Client: The target is YunG from Bacillus: MDNVKKKQIYDMLIKSWSIETSLKWTSENPAKGQCGVTALVVQEIYGGKIKKMKVGEVWHFYNFIGGQRVDFTETQFNEKLKYMGVESNREEAFADTAEKQYGILKEKITKELKLSFDS

The starting minibinder is: QTLIERVEKRIKELEKFRDDADKEAAKAHGLAGPPIGDGLNADDPEYRAAAYENARLHRILKKLKA

In silico complex, binder last:
């Protein structure tokens, strides 16, 4: 996934993230708490693997697509991450989100992709 | 205490409540540690109320500091 595509997807995510996709959302940190739900939606659309790592005491989830680390929610952290991730899966990522939160984000991103394609 | 300091204190209290609930839920589910998100508590009314108030206070704080 090239940098132009990553920017396009990030812009769609920023528009789609809300308190309905994570109860930790704030206007100052819209990515907060969105890592599991985002990793799940991105994997559904683009495939690849889900990875996880500890950030302090909590588990952070992100994508690994075509041999490349793809972490759209790294902006939730105040510091740059040192990636030491391990394999994960959809079941573990669903501990980070609820079915309703996932469904809302998936629907919003699918709509944004359709609008982008039709433009 | 200033209004800004009172809002900041309340934000810290709400975030601590939420983080403690995440840790308790992770333990109850046998997880090695809590996830960053809120999937384990997404339907809990008290957790939800705290989250909405926290987001409201963050918005107020931004306006007060603008």
């Amino acid at each position: 996934m090239d940098n132009v595509k990553k920017k396009q997807i990030y812009d769609m995510l920023i528009k789609s993230w809300s308190i309905e996709t994570s109860l930790k959302w704030t206007s100052e940190n819209p990515a907060k708490g969105q890592c599991g739900v985002t990793a799940l939606v991105v994997q559904e659309i683009y495939g690849g693997k889900i990875k996880k790592m500890k950030v302090g005491e909590v588990w952070h989830f992100y994508n690994f697509i075509g041999g490349q680390r793809v972490d759209f929610t790294e902006t939730q952290f105040n510091e740059k991450l040192k990636y030491m991730g391990v394999e994960s899966n959809r079941e573990e990522a669903f501990a980070d989100t609820a079915e309703k939160q996932y469904g809302i984000l998936k629907e919003k991103i699918t709509k944004e992709l359709k609008l982008s394609f039709d433009s | 205490q200033t209004l800004i300091e009172r809002v900041e204190k309340r934000i810290k209290e709400l975030e601590k409540f939420r983080d403690d609930a995440d840790k308790e839920a992770a333990k109850a589910h046998g997880l090695a540690g809590p996830p960053i998100g809120d999937g384990l508590n997404a339907d809990d009314p008290e957790y939800r109320a705290a989250a909405y108030e926290n987001a409201r206070l963050h918005r107020i704080l931004k306006k007060l500091k603008a």

Consultant: All the structures and binding effects we discuss are computed, not measured.

Client: If binder Arg18 to Trp and Gly37 to Lys were adopted, would they be worth keeping?

Consultant: No, predicted binding declines sharply. Trp18, in the first helix, rests against the target's Lys24 as arginine did. In the binder's loop, Gly37's backbone hydrogen-bonded to the target's Lys24 and Asp96, whereas Lys37 only leans on Asp96. Binder Pro34 also loses its backbone bond to the target's Trp59. The loop looks like the trouble, though the replacements are not separated.

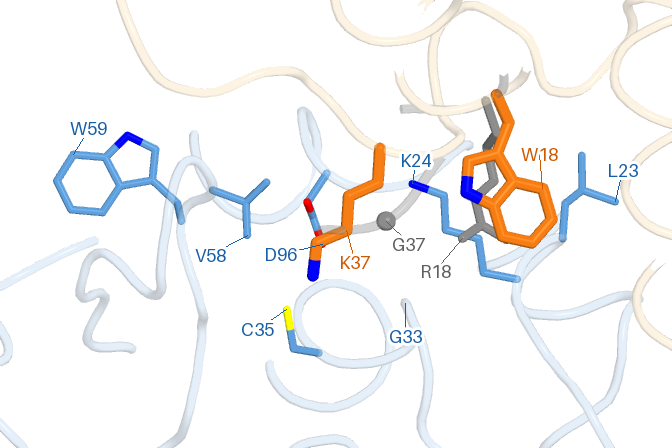
Gly37 to Lys and Arg18 to Trp near target Lys24 and Asp96, with old side chains gray, new ones orange and target residues blue. Dashes in these pictures mark polar contacts in a single prediction; the discussion ignores those that don't recur across predictions.

Client: What's the binding verdict on Gly37 to Leu alone?

Consultant: Unfavorable: weaker predicted binding. Leucine meets the target's Gly33, Val58 and Asp96 and keeps the backbone bond to Lys24, but not to Asp96. Binder Pro34 and Pro35 lose contacts just as with lysine, suggesting that a bulky side chain here displaces the loop.

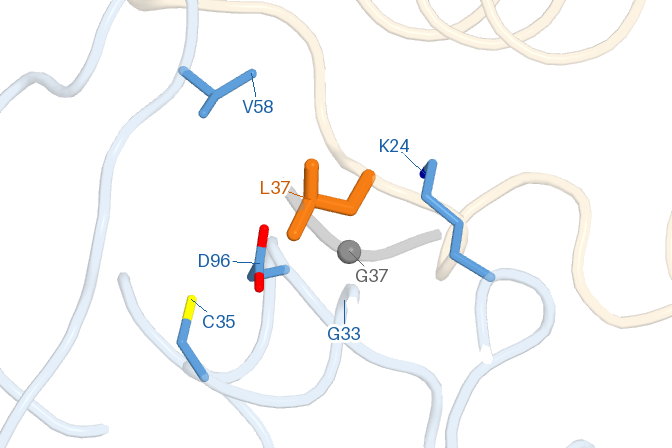
Gly37 to Leu, with target Lys24, Gly33, Val58 and Asp96.

Client: Does binding survive Ala51 to Pro intact?

Consultant: No, it weakens in the prediction. Ala51, in the second helix, sits against the target's Leu23. Proline also reaches the target's Ile19, but binder Ile36 loses its backbone bond to the target's Trp59. Proline lacks the amide hydrogen a helix needs, so it may distort the fit.

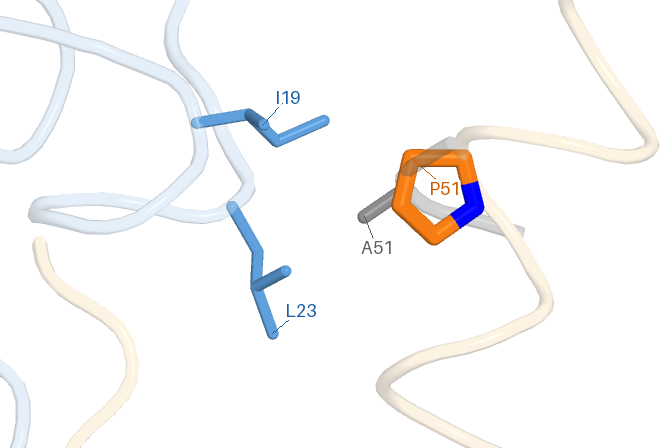
Ala51 to Pro, with target Ile19 and Leu23.

Client: Following Gly33 to Ala and Pro35 to Thr, how does the binder compare with the incumbent?

Consultant: It is predicted to bind comparably. In the loop, Ala33 only grazes the target, as glycine did. Thr35 trades proline's contact with the target's Ala95 for Phe61 and hydrogen-bonds to Asp96, while binder Ile36 loses its hold on the target's Trp59. Gains and losses may cancel.

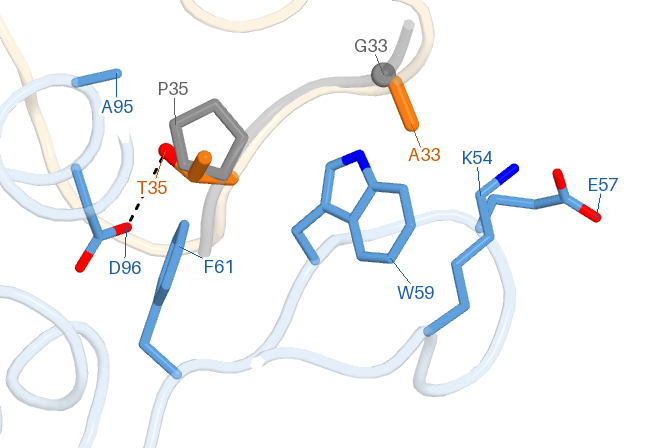
Pro35 to Thr and Gly33 to Ala, with target Trp59, Phe61, Ala95 and Asp96.

Client: Would Arg18 to Leu be worth keeping?

Consultant: Not especially; computed binding barely changes. Arginine lay against the target's Lys24, which leucine hardly reaches, so that contact seems to matter little.

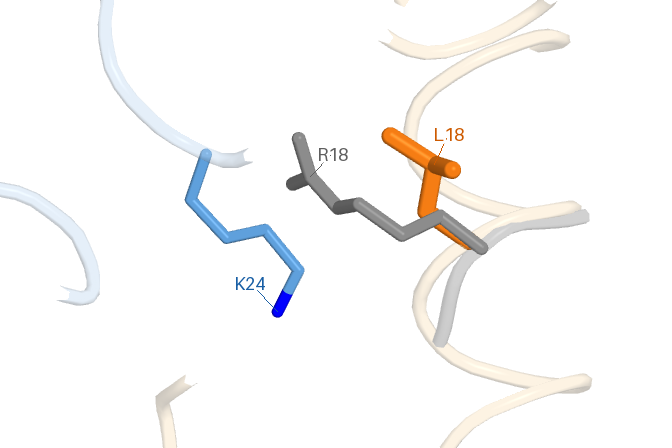
Arg18 to Leu, with target Lys24.

Client: What's the verdict on Gly33 to Ala with Pro35 to Leu?

Consultant: Favorable: stronger predicted binding, making this variant the incumbent. Ala33 now settles against the target's Trp59. Leu35 keeps proline's contacts with the target's Ala95 and Asp96 and adds Trp59 and Phe61, although binder Ile36 loses its backbone bond to Trp59. The threonine variant also had Ala33, so leucine makes the difference between them, probably by covering those aromatic rings better. Ala33's own contribution is unknown.

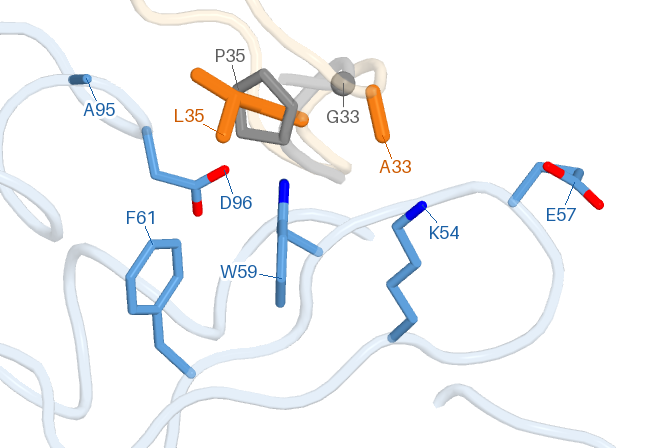
Pro35 to Leu and Gly33 to Ala, with target Trp59, Phe61, Ala95 and Asp96.

Client: Does binding survive Asp22 to Ile and Ile36 to Phe intact?

Consultant: No, it is expected to weaken. Ile22, in the first helix, gives up aspartate's salt bridge to the target's Lys24. Phe36 occupies roughly isoleucine's site, among the target's Cys35, Val58, Trp59, His60 and Phe77, but binder Gly37 and Asp38 lose hydrogen bonds to the target's Lys24 and Ser22, respectively. Either the missing charge or the larger ring could be responsible.

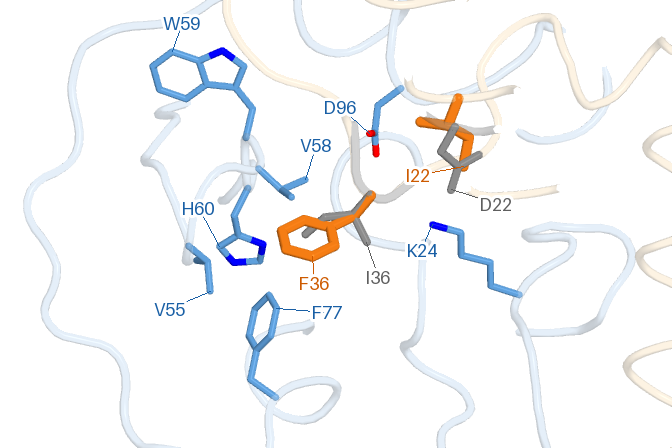
Ile36 to Phe and Asp22 to Ile, with target Lys24, Val58, Trp59, His60 and Phe77.

Client: Following Ile36 to Ser, how does the binder compare?

Consultant: It is predicted to bind better, and becomes the incumbent. Serine gives up isoleucine's extensive packing but keeps the backbone bonds to the target's Lys24 and Asp96. It restores backbone pairing with the target's Trp59, and its hydroxyl bonds to that backbone too. A small polar residue apparently lets the loop lie snugly against this strand.

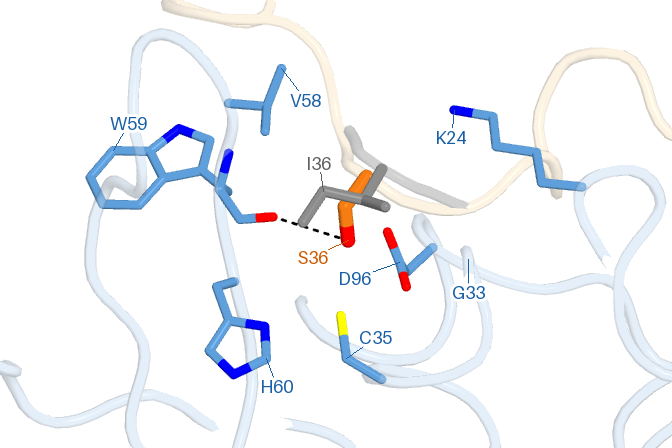
Ile36 to Ser, with target Lys24, Trp59 and Asp96.

Client: If Ala55 to Glu were adopted, would it be worth keeping?

Consultant: Yes, predicted binding improves, and this is the new incumbent. From the second helix, alanine scarcely reached the target's Ile19 and Trp25; the longer glutamate lies against them. Binder Lys62 also gains a salt bridge to the target's Glu28. Glu55 forms none itself, so its reach may matter more than its charge.

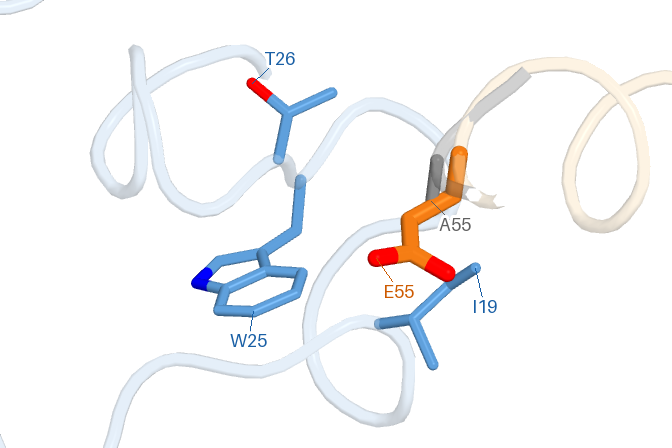
Ala55 to Glu, with target Ile19, Trp25 and Thr26.

Client: What's the verdict on Ala51 to Ile?

Consultant: Unfavorable: much weaker predicted binding. Isoleucine touches the target's Leu23 as alanine did, but binder Ser36 loses its bonds to the target's Trp59. Extra bulk under the helix may shift the binder enough to unseat the loop.

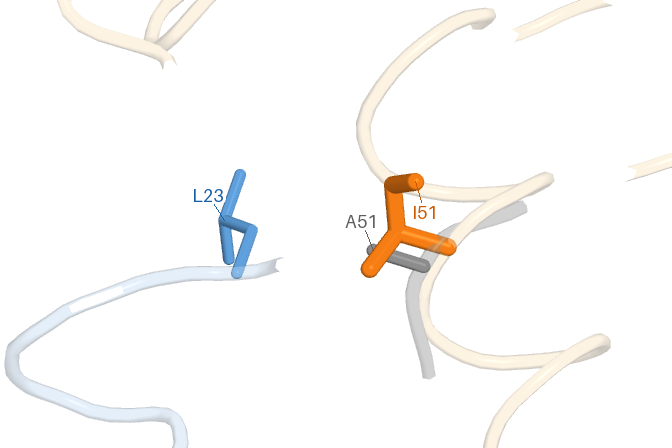
Ala51 to Ile, with target Leu23.

Client: Does binding survive Ala51 to Arg and Glu55 to Asp intact?

Consultant: No, the prediction is far weaker. Arg51 adds contact with the target's Ile19 and hydrogen bonds to the backbone of Leu23 and Trp25. But the shorter Asp55 makes no lasting contact, and binder Ser36 loses backbone pairing with the target's Trp59. Crowding at 51 and lost reach at 55 are both plausible causes.

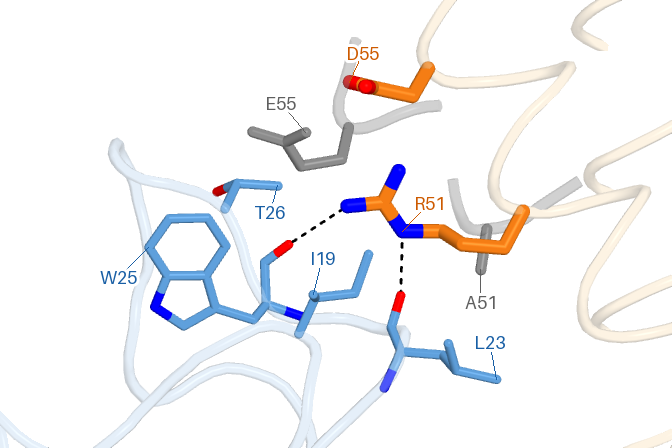
Ala51 to Arg and Glu55 to Asp, with target Ile19, Leu23 and Trp25.

Client: Following Asp38 to Leu, how does the binder compare with the incumbent?

Consultant: It is predicted to bind far worse. This loop aspartate hydrogen-bonded to the target's Ser22, Gln101 and the backbone of Leu23. Leucine's hydrocarbon side chain cannot, leaving only a backbone bond to the target's Asp96, and binder Gly39 loses its own bond there. Asp38 looks like a polar anchor.

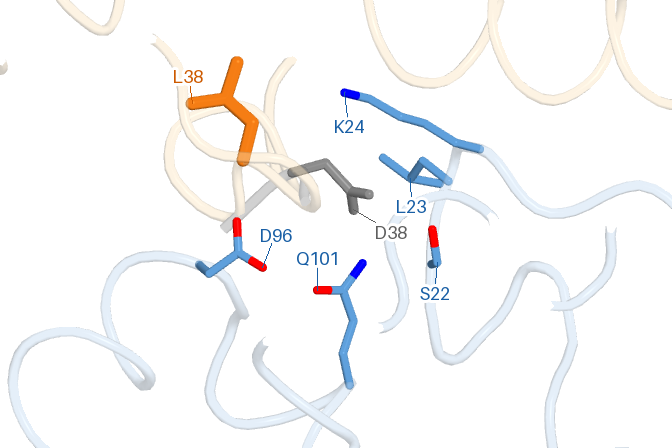
Asp38 to Leu, with target Ser22, Leu23, Asp96 and Gln101.

Client: Would Leu35 to Lys with Gly39 to Ala be worth keeping?

Consultant: Not especially; predicted binding barely changes, so the incumbent stays. Of leucine's target partners, Lys35 retains only Ala95. Ala39, also in the loop, keeps glycine's backbone bond and nestles against the target's Asp96 and Thr97, while binder Asp38 gains a salt bridge to the target's Lys24. These gains may offset the lost aromatic contacts.

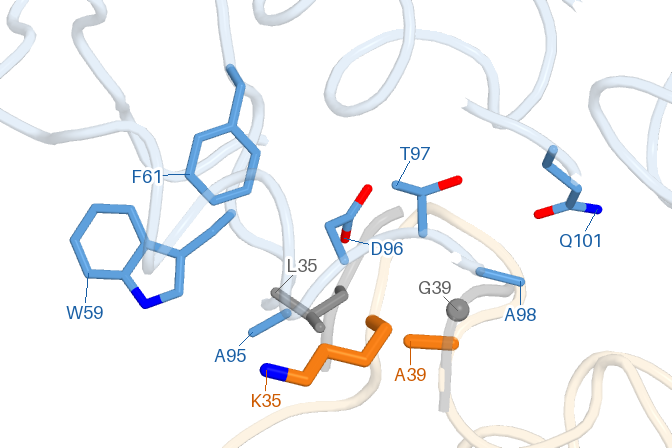
Leu35 to Lys and Gly39 to Ala, with target Trp59, Phe61, Ala95, Asp96 and Thr97.

Client: What's the verdict on Pro34 to Ala and Asp38 to Gln?

Consultant: Unfavorable: weaker computed binding. Ala34 keeps the backbone bond to the target's Trp59 and adds one to Glu57, but loses proline's contact with Val58. Gln38 preserves much of aspartate's network, except the hydrogen bond to the target's Ser22, and binder Ser36 loses its bonds to the target's Trp59. The longer, uncharged glutamine may fit less well, but it is not tested alone.

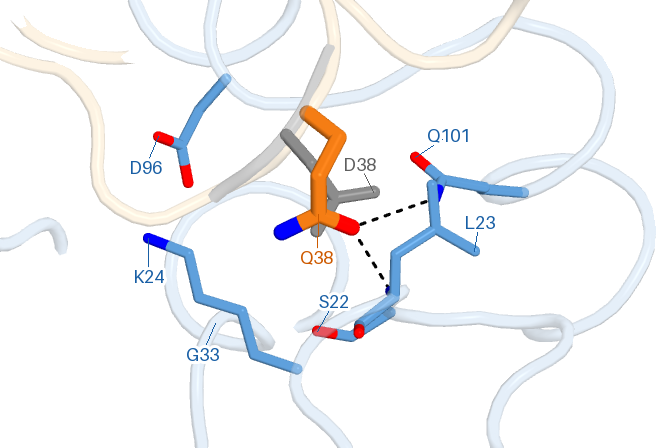
Asp38 to Gln, with target Ser22, Leu23, Asp96 and Gln101.

Client: Does binding survive Leu35 to Ala and Arg48 to Phe intact?

Consultant: No, it weakens greatly in the model. Ala35 touches only the target's Asp96, leaving Trp59, Phe61 and Ala95. Phe48, in the second helix, presses on the target's Leu23, which arginine merely brushed. Binder Ser36 and Asp38 each lose hydrogen bonding. Since the lysine variant tolerated losing the aromatic contacts, that loss may not be the whole explanation.

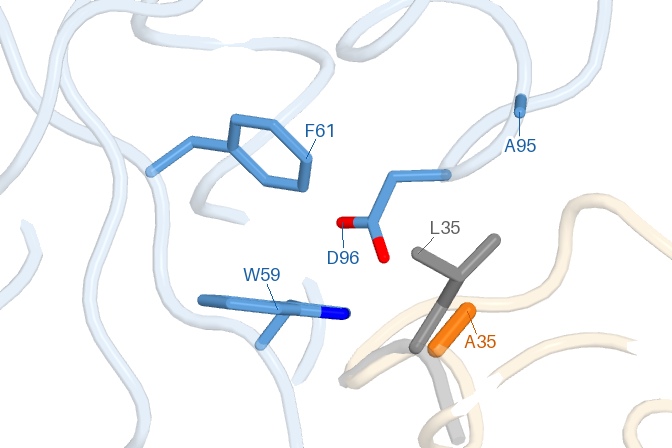
Leu35 to Ala, with target Trp59, Phe61, Ala95 and Asp96.

Client: Following Gly39 to Tyr and Ala51 to Glu, how does the binder compare?

Consultant: It is expected to bind far worse. Tyr39 lies against the target's Ala95 and Asp96 but forfeits glycine's backbone bond, and Glu51 still touches the target's Leu23. Binder Ser36 loses its bonds to the target's Trp59, and binder Asp38 its bond to the target's Ser22. Both replacements add bulk, and either could dislodge the loop.

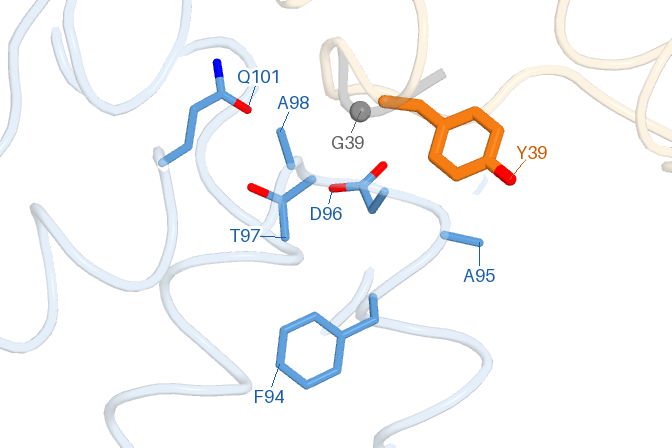
Gly39 to Tyr, with target Ala95, Asp96 and Thr97.

Client: If Ala32 to Ser and Pro34 to Ala were adopted, would they be worth keeping?

Consultant: Not especially; predicted binding holds about level. In the loop, Ala32 only skimmed the target's Trp59, while Ser32 hydrogen-bonds to Lys54. Ala34 keeps proline's contacts and adds a backbone bond to the target's Glu57, but binder Leu35 slips off the target's Trp59. Tolerance of Ala34 here hints that Gln38 caused the earlier decline.

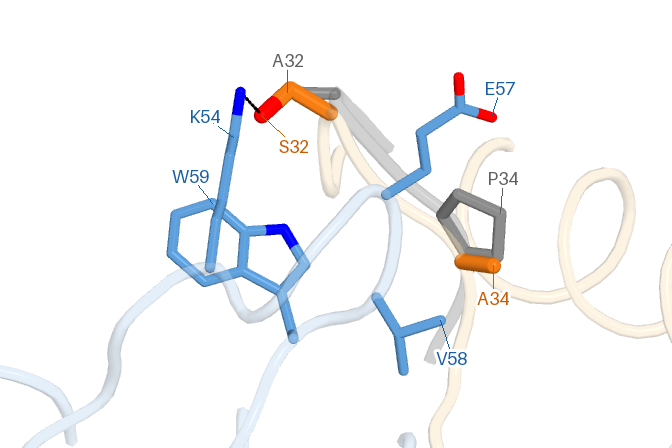
Pro34 to Ala and Ala32 to Ser, with target Lys54, Glu57, Val58 and Trp59.

Client: Which design is best overall?

Consultant: The incumbent carrying Gly33 to Ala, Pro35 to Leu, Ile36 to Ser and Ala55 to Glu. It is predicted to bind far better than the starting design, with a confidently modelled interface: QTLIERVEKRIKELEKFRDDADKEAAKAHGLAAPLSGDGLNADDPEYRAAAYENERLHRILKKLKA

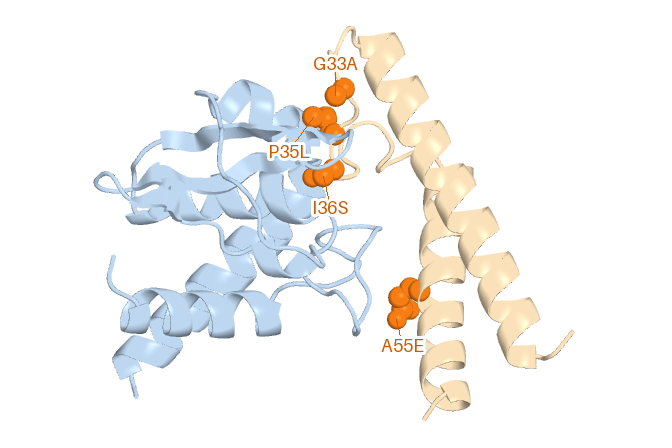
The final complex, with the target pale blue, the binder pale orange and side chains that differ from the start as orange spheres.

Client: What does this target want from a binder?

Consultant: The predictions favor a loop, binder residues 33 to 39, whose backbone hydrogen-bonds to the target's Lys24, Trp59 and Asp96. They favor leucine at 35 against the target's Trp59 and Phe61, though lysine is tolerated alongside Ala39. Position 36 suits small, polar serine, 37 suits glycine, and 39 glycine or perhaps alanine. At 38, aspartate is favored for bonding to the target's Ser22, Leu23 and Gln101.

On the second helix, they favor alanine at 51 against the target's Leu23, and glutamate at 55, long enough to reach Ile19 and Trp25. Binder positions 18, 32 and 34 look more forgiving. The predictions argue against bulk at 37 and probably 39, proline or larger residues at 51, and a hydrophobic residue at 38. Added side-chain contacts often fail to pay when the loop's hydrogen bonds are lost.